Designing an antibody Fv against a FeoA-like iron transporter protein

The target is the ferrous iron transporter FeoA-like domain-containing protein from Gammaproteobacteria: MNAQKEVTPLDRLDVGTQARIAEIHGDRAMARRLLSLGLRVGSEISVVQHRKRGVVVASAGTRVALGACIADKLLMQTIDNH

Starting Fv, numbered sequentially along each chain: VH: EVKLLESGPGLVQPSQTLSLTCTVSGFSRKSYDDSWVRQPPGKGLEWIAAIYYDGDKDYNSALKSRLSINRDTSKSQVFLKMNSLQTEDTAIYFCTRDPFNSSPAYWGPGTMVTVSS VL: DIQMTQSPPSLSASLGDKVTITCQASQDLGFHLAWYQQKPGKAPRQLIRYISYLQLGTPSRFSGSGSGRDFSFSISNVASEDIASYYCLQDKDGMTFGAGTKLEIK

All structures and binding effects here are computed predictions that experiments would have to confirm.

Trial 1. Light-chain p.Leu29Ala/p.Tyr50Ile altered two loops. Leu29 in CDR-L1 only grazed the target's Asp72, while Tyr50 in CDR-L2 lay against the target's Val7, Pro9 and Leu75 and hydrogen-bonded to the Val7 backbone. The modelled interface deteriorated sharply, and no reliable binding arrangement emerged. Isoleucine lacks the broad ring that covered this hydrophobic patch, though shrinking Leu29 could also have loosened its loop.

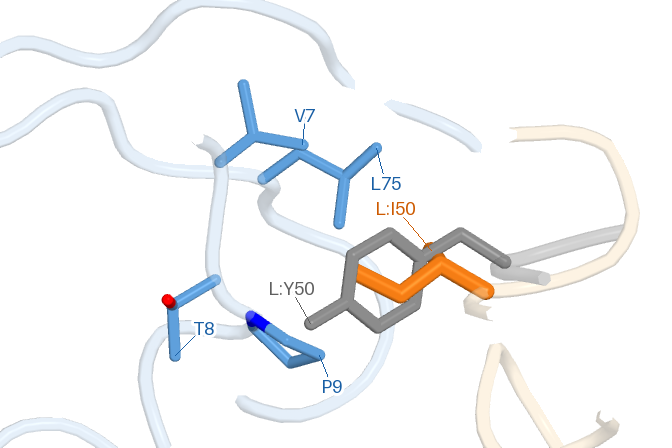
Light-chain p.Tyr50Ile beside the target's Val7, Thr8, Pro9 and Leu75, with the old side chain gray, the new one orange and target residues blue. In every panel, a dashed line is a polar contact in that particular model; the text follows the consensus of the predictions, so the two can differ.

Trial 2. Light-chain p.Leu29Lys placed a positive charge at the position that brushed the target's Asp72. This was predicted to be harmful. Lysine made the same marginal contact and no salt bridge, while light-chain Lys92 packed against Asp72 and lost its salt bridge to the target's Asp11. Leu29 may mainly support the loop from within, a job poorly suited to a charged residue.

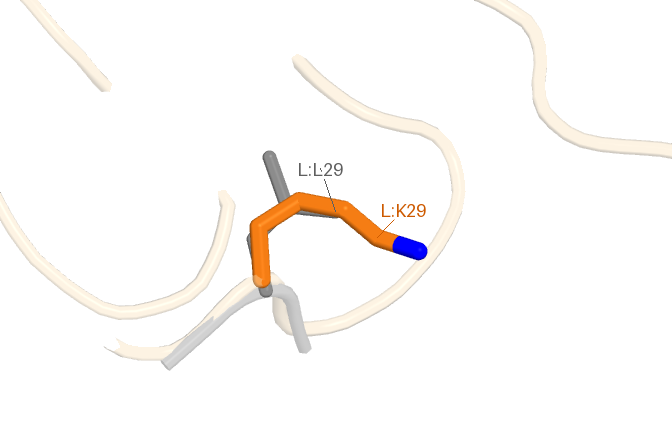
Light-chain p.Leu29Lys, with no target residue near enough to be drawn.

Trial 3. Heavy-chain p.Pro99Tyr replaced a CDR-H3 proline that had no consistent contact with the target. The change was expected to hurt. Tyrosine only skimmed the target's Glu6, heavy-chain Phe100 moved from Glu6 to the target's Asp14, and heavy-chain Tyr53 lost its hydrogen bond and packing with Asp14. The proline probably held the loop in a shape that positioned its neighbors.

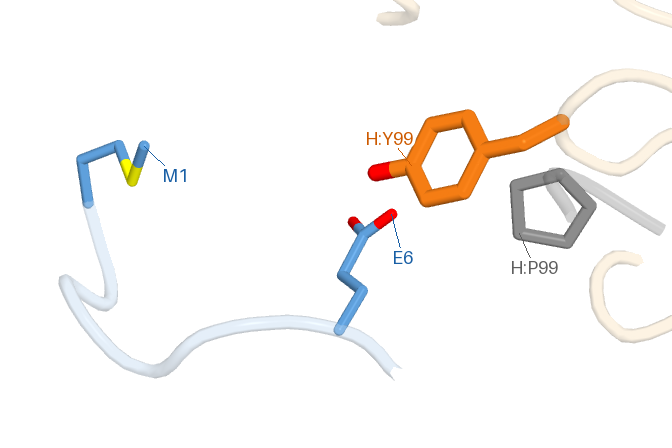
Heavy-chain p.Pro99Tyr with the target's Met1 and Glu6.

Trial 4. Heavy-chain p.Asn101Val came with light-chain p.Ile51Arg. Asn101 in CDR-H3 had packed against the target's Arg12 and hydrogen-bonded to it through the binder's backbone, and Ile51 in CDR-L2 had rested on the target's His25. The pair was predicted to diminish binding greatly, leaving no trustworthy model of the complex. Branched valine might have strained its loop, or arginine might have fitted poorly beside His25.

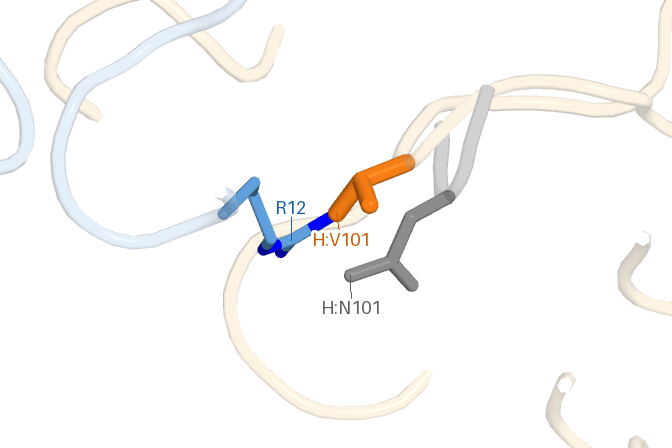
Heavy-chain p.Asn101Val, overlaid on the earlier design's pose, with the target's Arg12.

Trial 5. Heavy-chain p.Phe100Tyr added a hydroxyl to the ring lying against the target's Glu6. It was predicted to be harmless but no help, and was not kept. Tyrosine packed on Glu6 in the same way, apparently finding no partner for its hydroxyl. The salt bridge from light-chain Lys92 to the target's Asp11 disappeared again, so its loss alone probably did not explain trial 2.

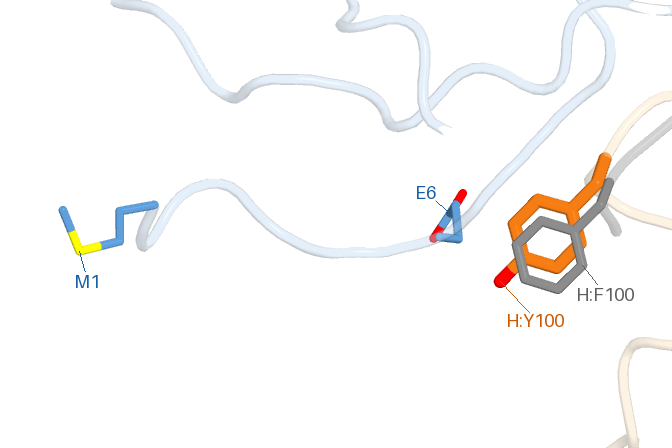
Heavy-chain p.Phe100Tyr with the target's Met1 and Glu6.

Trial 6. Light-chain p.Leu56Trp enlarged a CDR-L2 residue that made no lasting target contact. Predicted binding stayed about level, and leucine was retained. Tryptophan did not engage the target either, so its extra surface presumably went unused. Light-chain Lys92 once more let go of the target's Asp11.

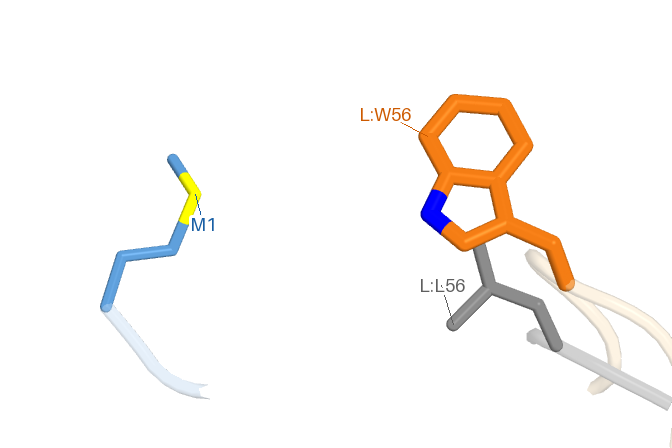
Light-chain p.Leu56Trp with the target's Met1.

Trial 7. Light-chain p.Tyr50Arg/p.Leu54Ile/p.Leu56Ala reworked CDR-L2. Of the three original residues, only Tyr50 steadily touched the target, at Val7, Pro9 and Leu75. The combination was expected to hurt badly, and the Fv could no longer be placed with confidence. Putting a charge on that nonpolar patch was the likeliest cause, although it was not tested alone.

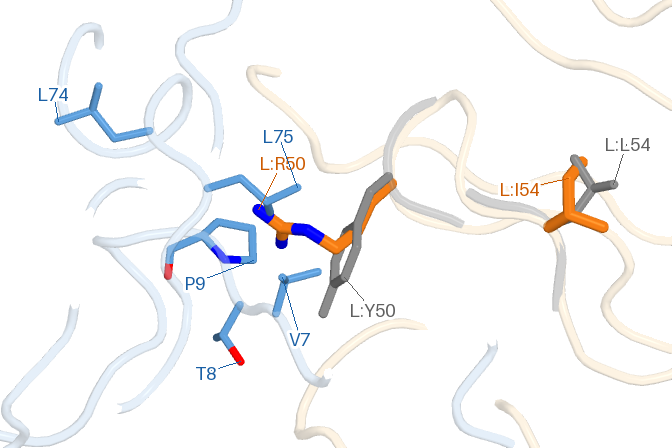
Light-chain p.Tyr50Arg/p.Leu54Ile, overlaid on the earlier design's pose, with the target's Val7, Pro9 and Leu75.

Trial 8. The changes were light-chain p.Gly30Phe/p.Phe31Trp/p.Tyr53Ala. Gly30 had lightly touched the target's His25, Asp72 and Lys73. Phe31 had nestled among the target's Glu23, His25, Lys73, Leu74 and Leu75, with a backbone-to-backbone hydrogen bond to Asp72. Tyr53 had covered the target's Val7 and Leu75 and hydrogen-bonded to Glu23. The modelled interface deteriorated severely, with no dependable pose. Two larger rings may have overcrowded CDR-L1 while alanine stripped packing from CDR-L2.

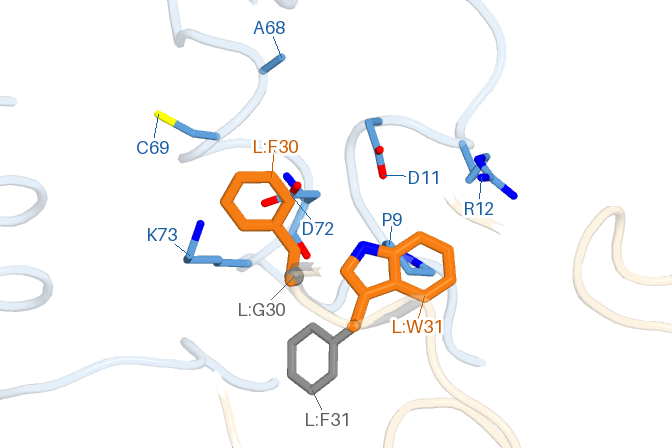
Light-chain p.Gly30Phe/p.Phe31Trp, overlaid on the earlier design's pose, with target residues including Pro9, Asp72 and Lys73.

Trial 9. Light-chain p.His32Arg replaced a CDR-L1 histidine that packed against the target's Pro9, Asp11 and Arg12 and hydrogen-bonded to Asp11. On its own, this change was predicted to be very harmful, and no credible complex remained. Arginine could in principle pair with Asp11, but it was probably too long for the space and brought its charge close to Arg12.

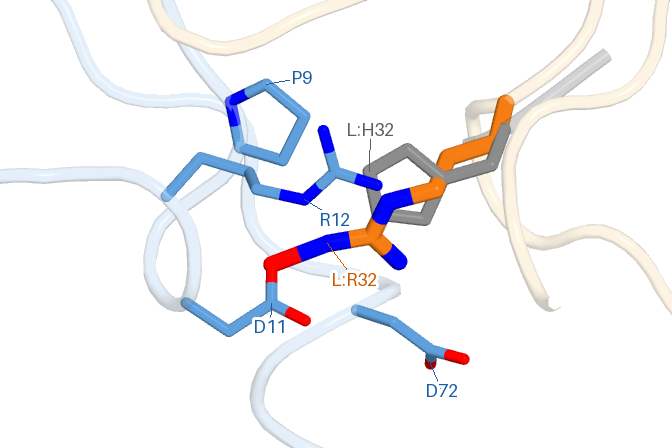
Light-chain p.His32Arg with the target's Pro9, Asp11, Arg12 and Asp72.

Trial 10. Heavy-chain p.Ser31Arg lengthened a CDR-H1 residue that had no regular contact with the target. It was predicted to boost binding, and this became the best design so far. Arginine formed a salt bridge with the target's Asp14, which serine had apparently been too short to reach. That seemed to outweigh three lost interactions: heavy-chain Phe100 with the target's Glu6, light-chain Lys92 with Asp11, and the hydrogen bond from light-chain Tyr50 to the Val7 backbone.

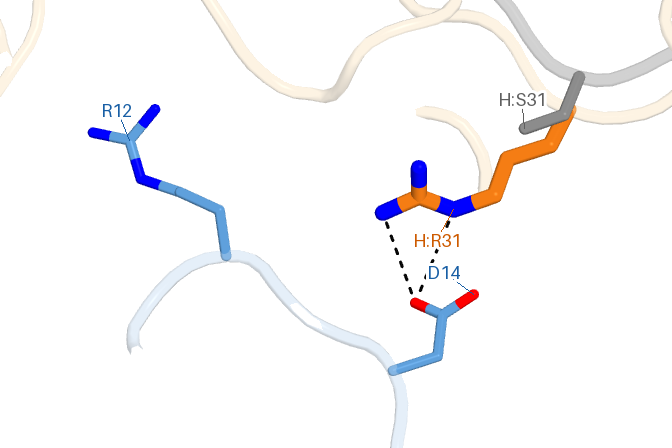
Heavy-chain p.Ser31Arg with the target's Arg12 and Asp14.

Trial 11. Heavy-chain p.Asn101Gln was combined with light-chain p.Phe31Leu/p.Lys92Arg. Asn101 had packed and hydrogen-bonded against the target's Arg12, Phe31 had filled the site between the target's His25 and Leu75, and Lys92 in CDR-L3 had bonded to Arg12 through its backbone and to Asp72 through its charge. The modelled interface improved, and all three were carried forward. Gln101 kept only its backbone bond to Arg12, and Arg92 reproduced both lysine interactions. Leu31 kept the backbone bond to Asp72 and most of the packing, trading the target's Glu23 for Pro9, while light-chain Ile51, Gly66 and Ser67 left His25. Leucine may have settled better into the site, but no single change could be credited.

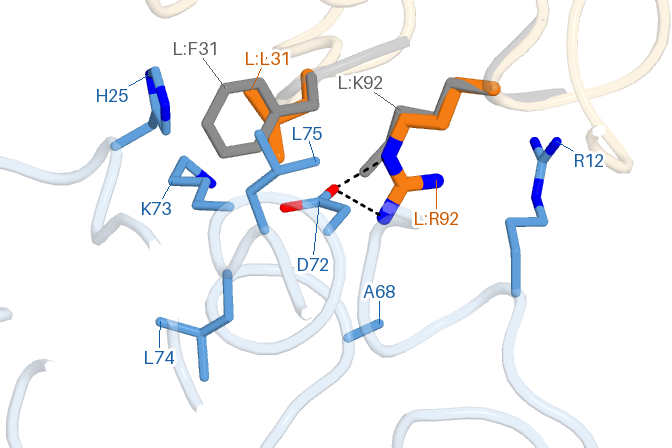
Light-chain p.Phe31Leu/p.Lys92Arg with target residues including Arg12, His25, Asp72 and Leu75.

Trial 12. Light-chain p.Tyr53Arg exchanged the ring lying on the target's Val7 and Leu75 for a long, charged side chain. It was expected neither to help nor to hurt, and was set aside. Arginine preserved that packing and added a salt bridge to the target's Glu23, while heavy-chain Arg31 packed against the target's Asp14. The new ion pair may only have repaid the cost of shedding water and fixing a flexible side chain.

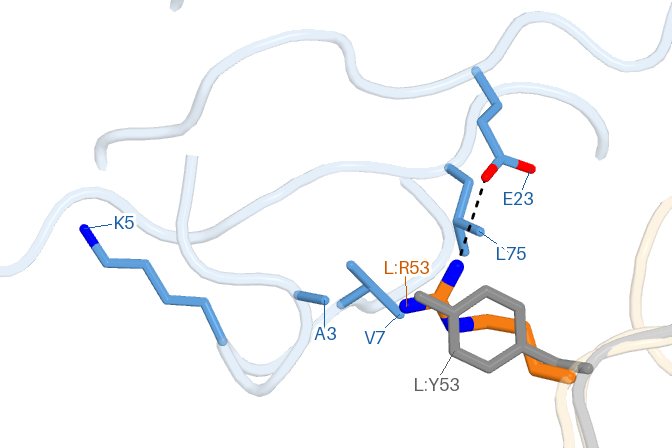
Light-chain p.Tyr53Arg with target residues including Val7, Glu23 and Leu75.

Trial 13. Light-chain p.Tyr53Arg returned alongside heavy-chain p.Tyr52Lys. The light-chain tyrosine had packed on the target's Val7 and Leu75, whereas the heavy-chain one, in CDR-H2, had no steady contact. Together they were predicted to be helpful, and both entered the best design so far. Arg53 touched Val7 and paired with the target's Glu23, and Lys52 made no stable contact. Given trial 12, the gain seemed to need Lys52, alone or with Arg53, but the contacts did not explain why.

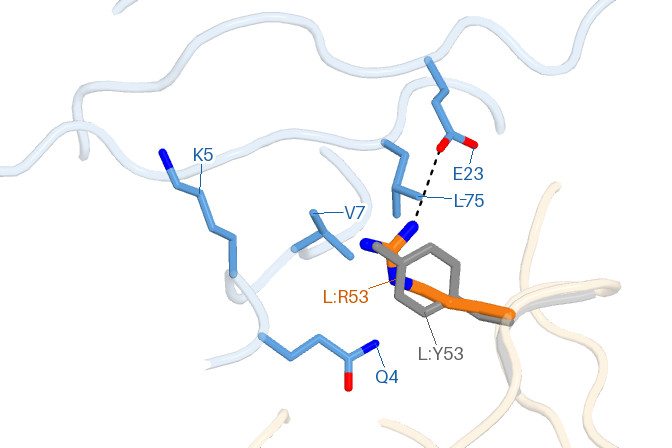
Light-chain p.Tyr53Arg with target residues including Lys5, Val7, Glu23 and Leu75.

Trial 14. Heavy-chain p.Arg31Lys/p.Gln101Ser accompanied light-chain p.Arg92Ser. Arg31 had formed a salt bridge with the target's Asp14, Gln101 a backbone hydrogen bond with the target's Arg12, and Arg92 both packing and a salt bridge with the target's Asp72. The set was predicted to boost binding and was adopted. Lys31 and Ser101 preserved their predecessors' interactions, while Ser92 gave up Asp72 and merely brushed Arg12. Smaller side chains may have eased crowding or charge repulsion around Arg12, though the individual effects were not separated.

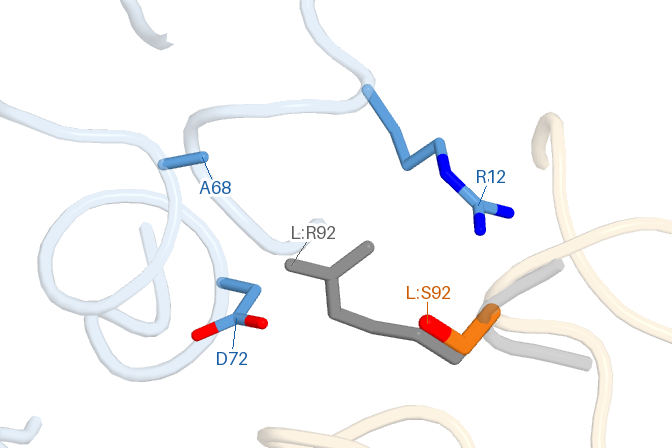
Light-chain p.Arg92Ser with the target's Arg12, Ala68 and Asp72.

Trial 15. Heavy-chain p.Arg29Pro was tried with light-chain p.Gly30Thr/p.Tyr50Leu. Arg29 in CDR-H1 had paired with the target's Glu6, Gly30 had grazed the target's Asp72 and Lys73, and Tyr50 still covered Val7, Pro9 and Leu75. The predicted harm was large, with no convincing pose left. Any of the three could have been responsible, since they removed a salt bridge, a glycine's flexibility and an aromatic ring together.

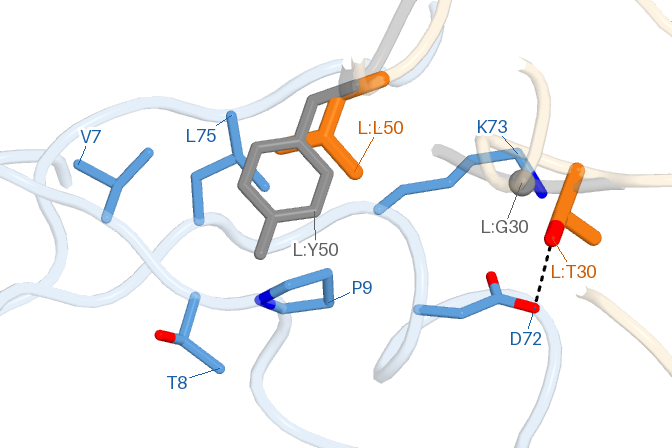
Light-chain p.Gly30Thr/p.Tyr50Leu with target residues including Val7, Pro9, Asp72, Lys73 and Leu75.

Trial 16. Light-chain p.Arg53Tyr/p.Asp91His removed two charges. Arg53 had packed on the target's Val7 and Leu75 and paired with Glu23, while Asp91 in CDR-L3 had held the target's Arg12 by a salt bridge and a backbone hydrogen bond. The modelled interface deteriorated markedly. Tyr53 still touched Val7 and hydrogen-bonded to Glu23, but His91 made no steady contact, and heavy-chain Ser101 also lost Arg12. Since tyrosine and arginine had been comparable in trial 12, losing the acid was the more probable cause.

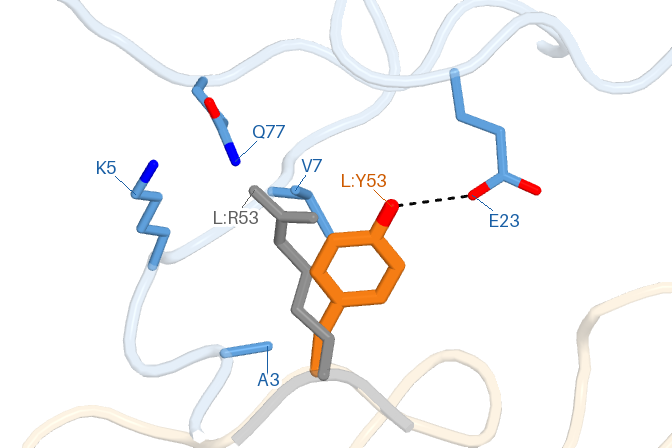
Light-chain p.Arg53Tyr, with the old binder overlaid on the new pose, near target residues including Val7 and Glu23.

Trial 17. Heavy-chain p.Ser101Asn/p.Pro104Asp was paired with light-chain p.Leu31Phe. Ser101 had bonded through its backbone to the target's Arg12, and Pro104 had no steady contact. Leu31 had packed on the target's Pro9, His25, Asp72, Lys73 and Leu75. These changes were expected to hurt. Asn101 hydrogen-bonded to the target's Thr8 instead, Asp104 found no partner, and heavy-chain Phe100 left the target's Glu6. Phe31 regained its original contacts, and light-chain Ile51, Gly66 and Ser67 returned to His25. A disturbed CDR-H3 may have cost more than those contacts were worth.

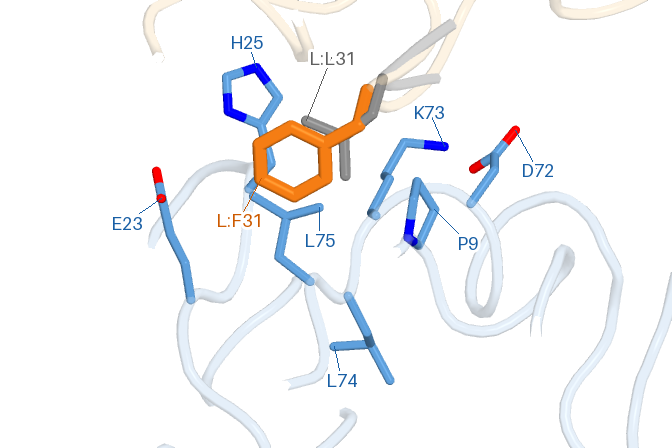
Light-chain p.Leu31Phe with target residues including Glu23, His25, Lys73 and Leu75.

Trial 18. Light-chain p.Leu31Glu put an acid in place of the leucine that sat among the target's Pro9, His25, Asp72, Lys73 and Leu75 and bonded to the Asp72 backbone. It was predicted to diminish binding drastically. The Fv adopted a different pose, in which Glu31 touched only His25. Burying a carboxylate in a largely nonpolar site near the target's Glu23 and Asp72 was probably too costly.

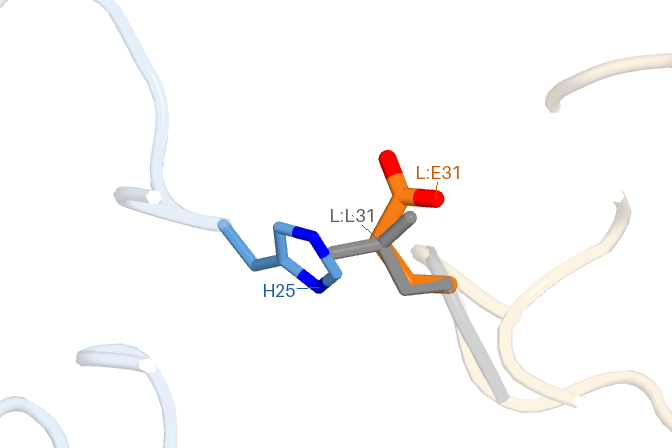
Light-chain p.Leu31Glu, with the old binder overlaid on the new pose, beside the target's His25.

The best design overall came from trial 14, with a confidently modelled interface and a large predicted improvement over the start. It carried heavy-chain p.Ser31Lys/p.Tyr52Lys/p.Asn101Ser and light-chain p.Phe31Leu/p.Tyr53Arg/p.Lys92Ser.

Final sequence: VH: EVKLLESGPGLVQPSQTLSLTCTVSGFSRKKYDDSWVRQPPGKGLEWIAAIKYDGDKDYNSALKSRLSINRDTSKSQVFLKMNSLQTEDTAIYFCTRDPFSSSPAYWGPGTMVTVSS VL: DIQMTQSPPSLSASLGDKVTITCQASQDLGLHLAWYQQKPGKAPRQLIRYISRLQLGTPSRFSGSGSGRDFSFSISNVASEDIASYYCLQDSDGMTFGAGTKLEIK

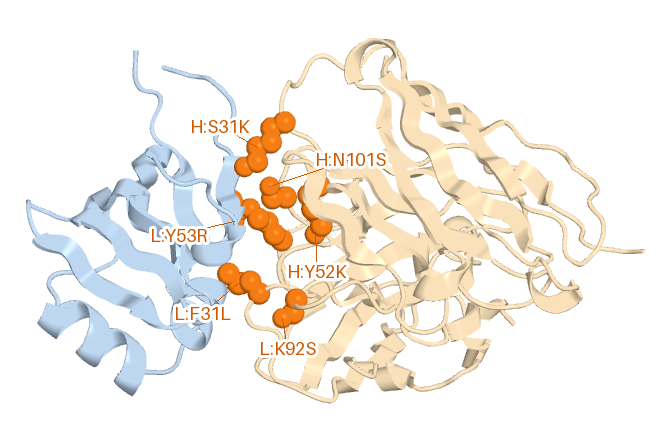
The whole final complex, with the target pale blue, the binder pale orange and side chains that differ from the start as orange spheres.

For this target, the predictions favored a nonpolar core supplied by the light chain. Light-chain position 31 suited leucine or phenylalanine, and light-chain Tyr50 covered the target's Val7, Pro9 and Leu75. Every variant lacking that tyrosine fared much worse, though each carried other changes. Light-chain position 53 accepted tyrosine or arginine, either of which could pack on Val7 and reach the target's Glu23.

Around that core, the models favored matched polar partners: compact light-chain His32 at the target's Asp11, acidic light-chain Asp91 at its Arg12, and basic heavy-chain residues at positions 29 and 31 for its Glu6 and Asp14. The last of these was the only gain traced to a single change. Small serines at heavy-chain 101 and light-chain 92, and lysine at heavy-chain 52, were favored within combinations.

The predictions argued against an acid at light-chain 31, arginine at light-chain 32, and replacing likely loop supports, as with light-chain p.Leu29Lys and heavy-chain p.Pro99Tyr. Added bulk that reached no new partner brought no predicted benefit.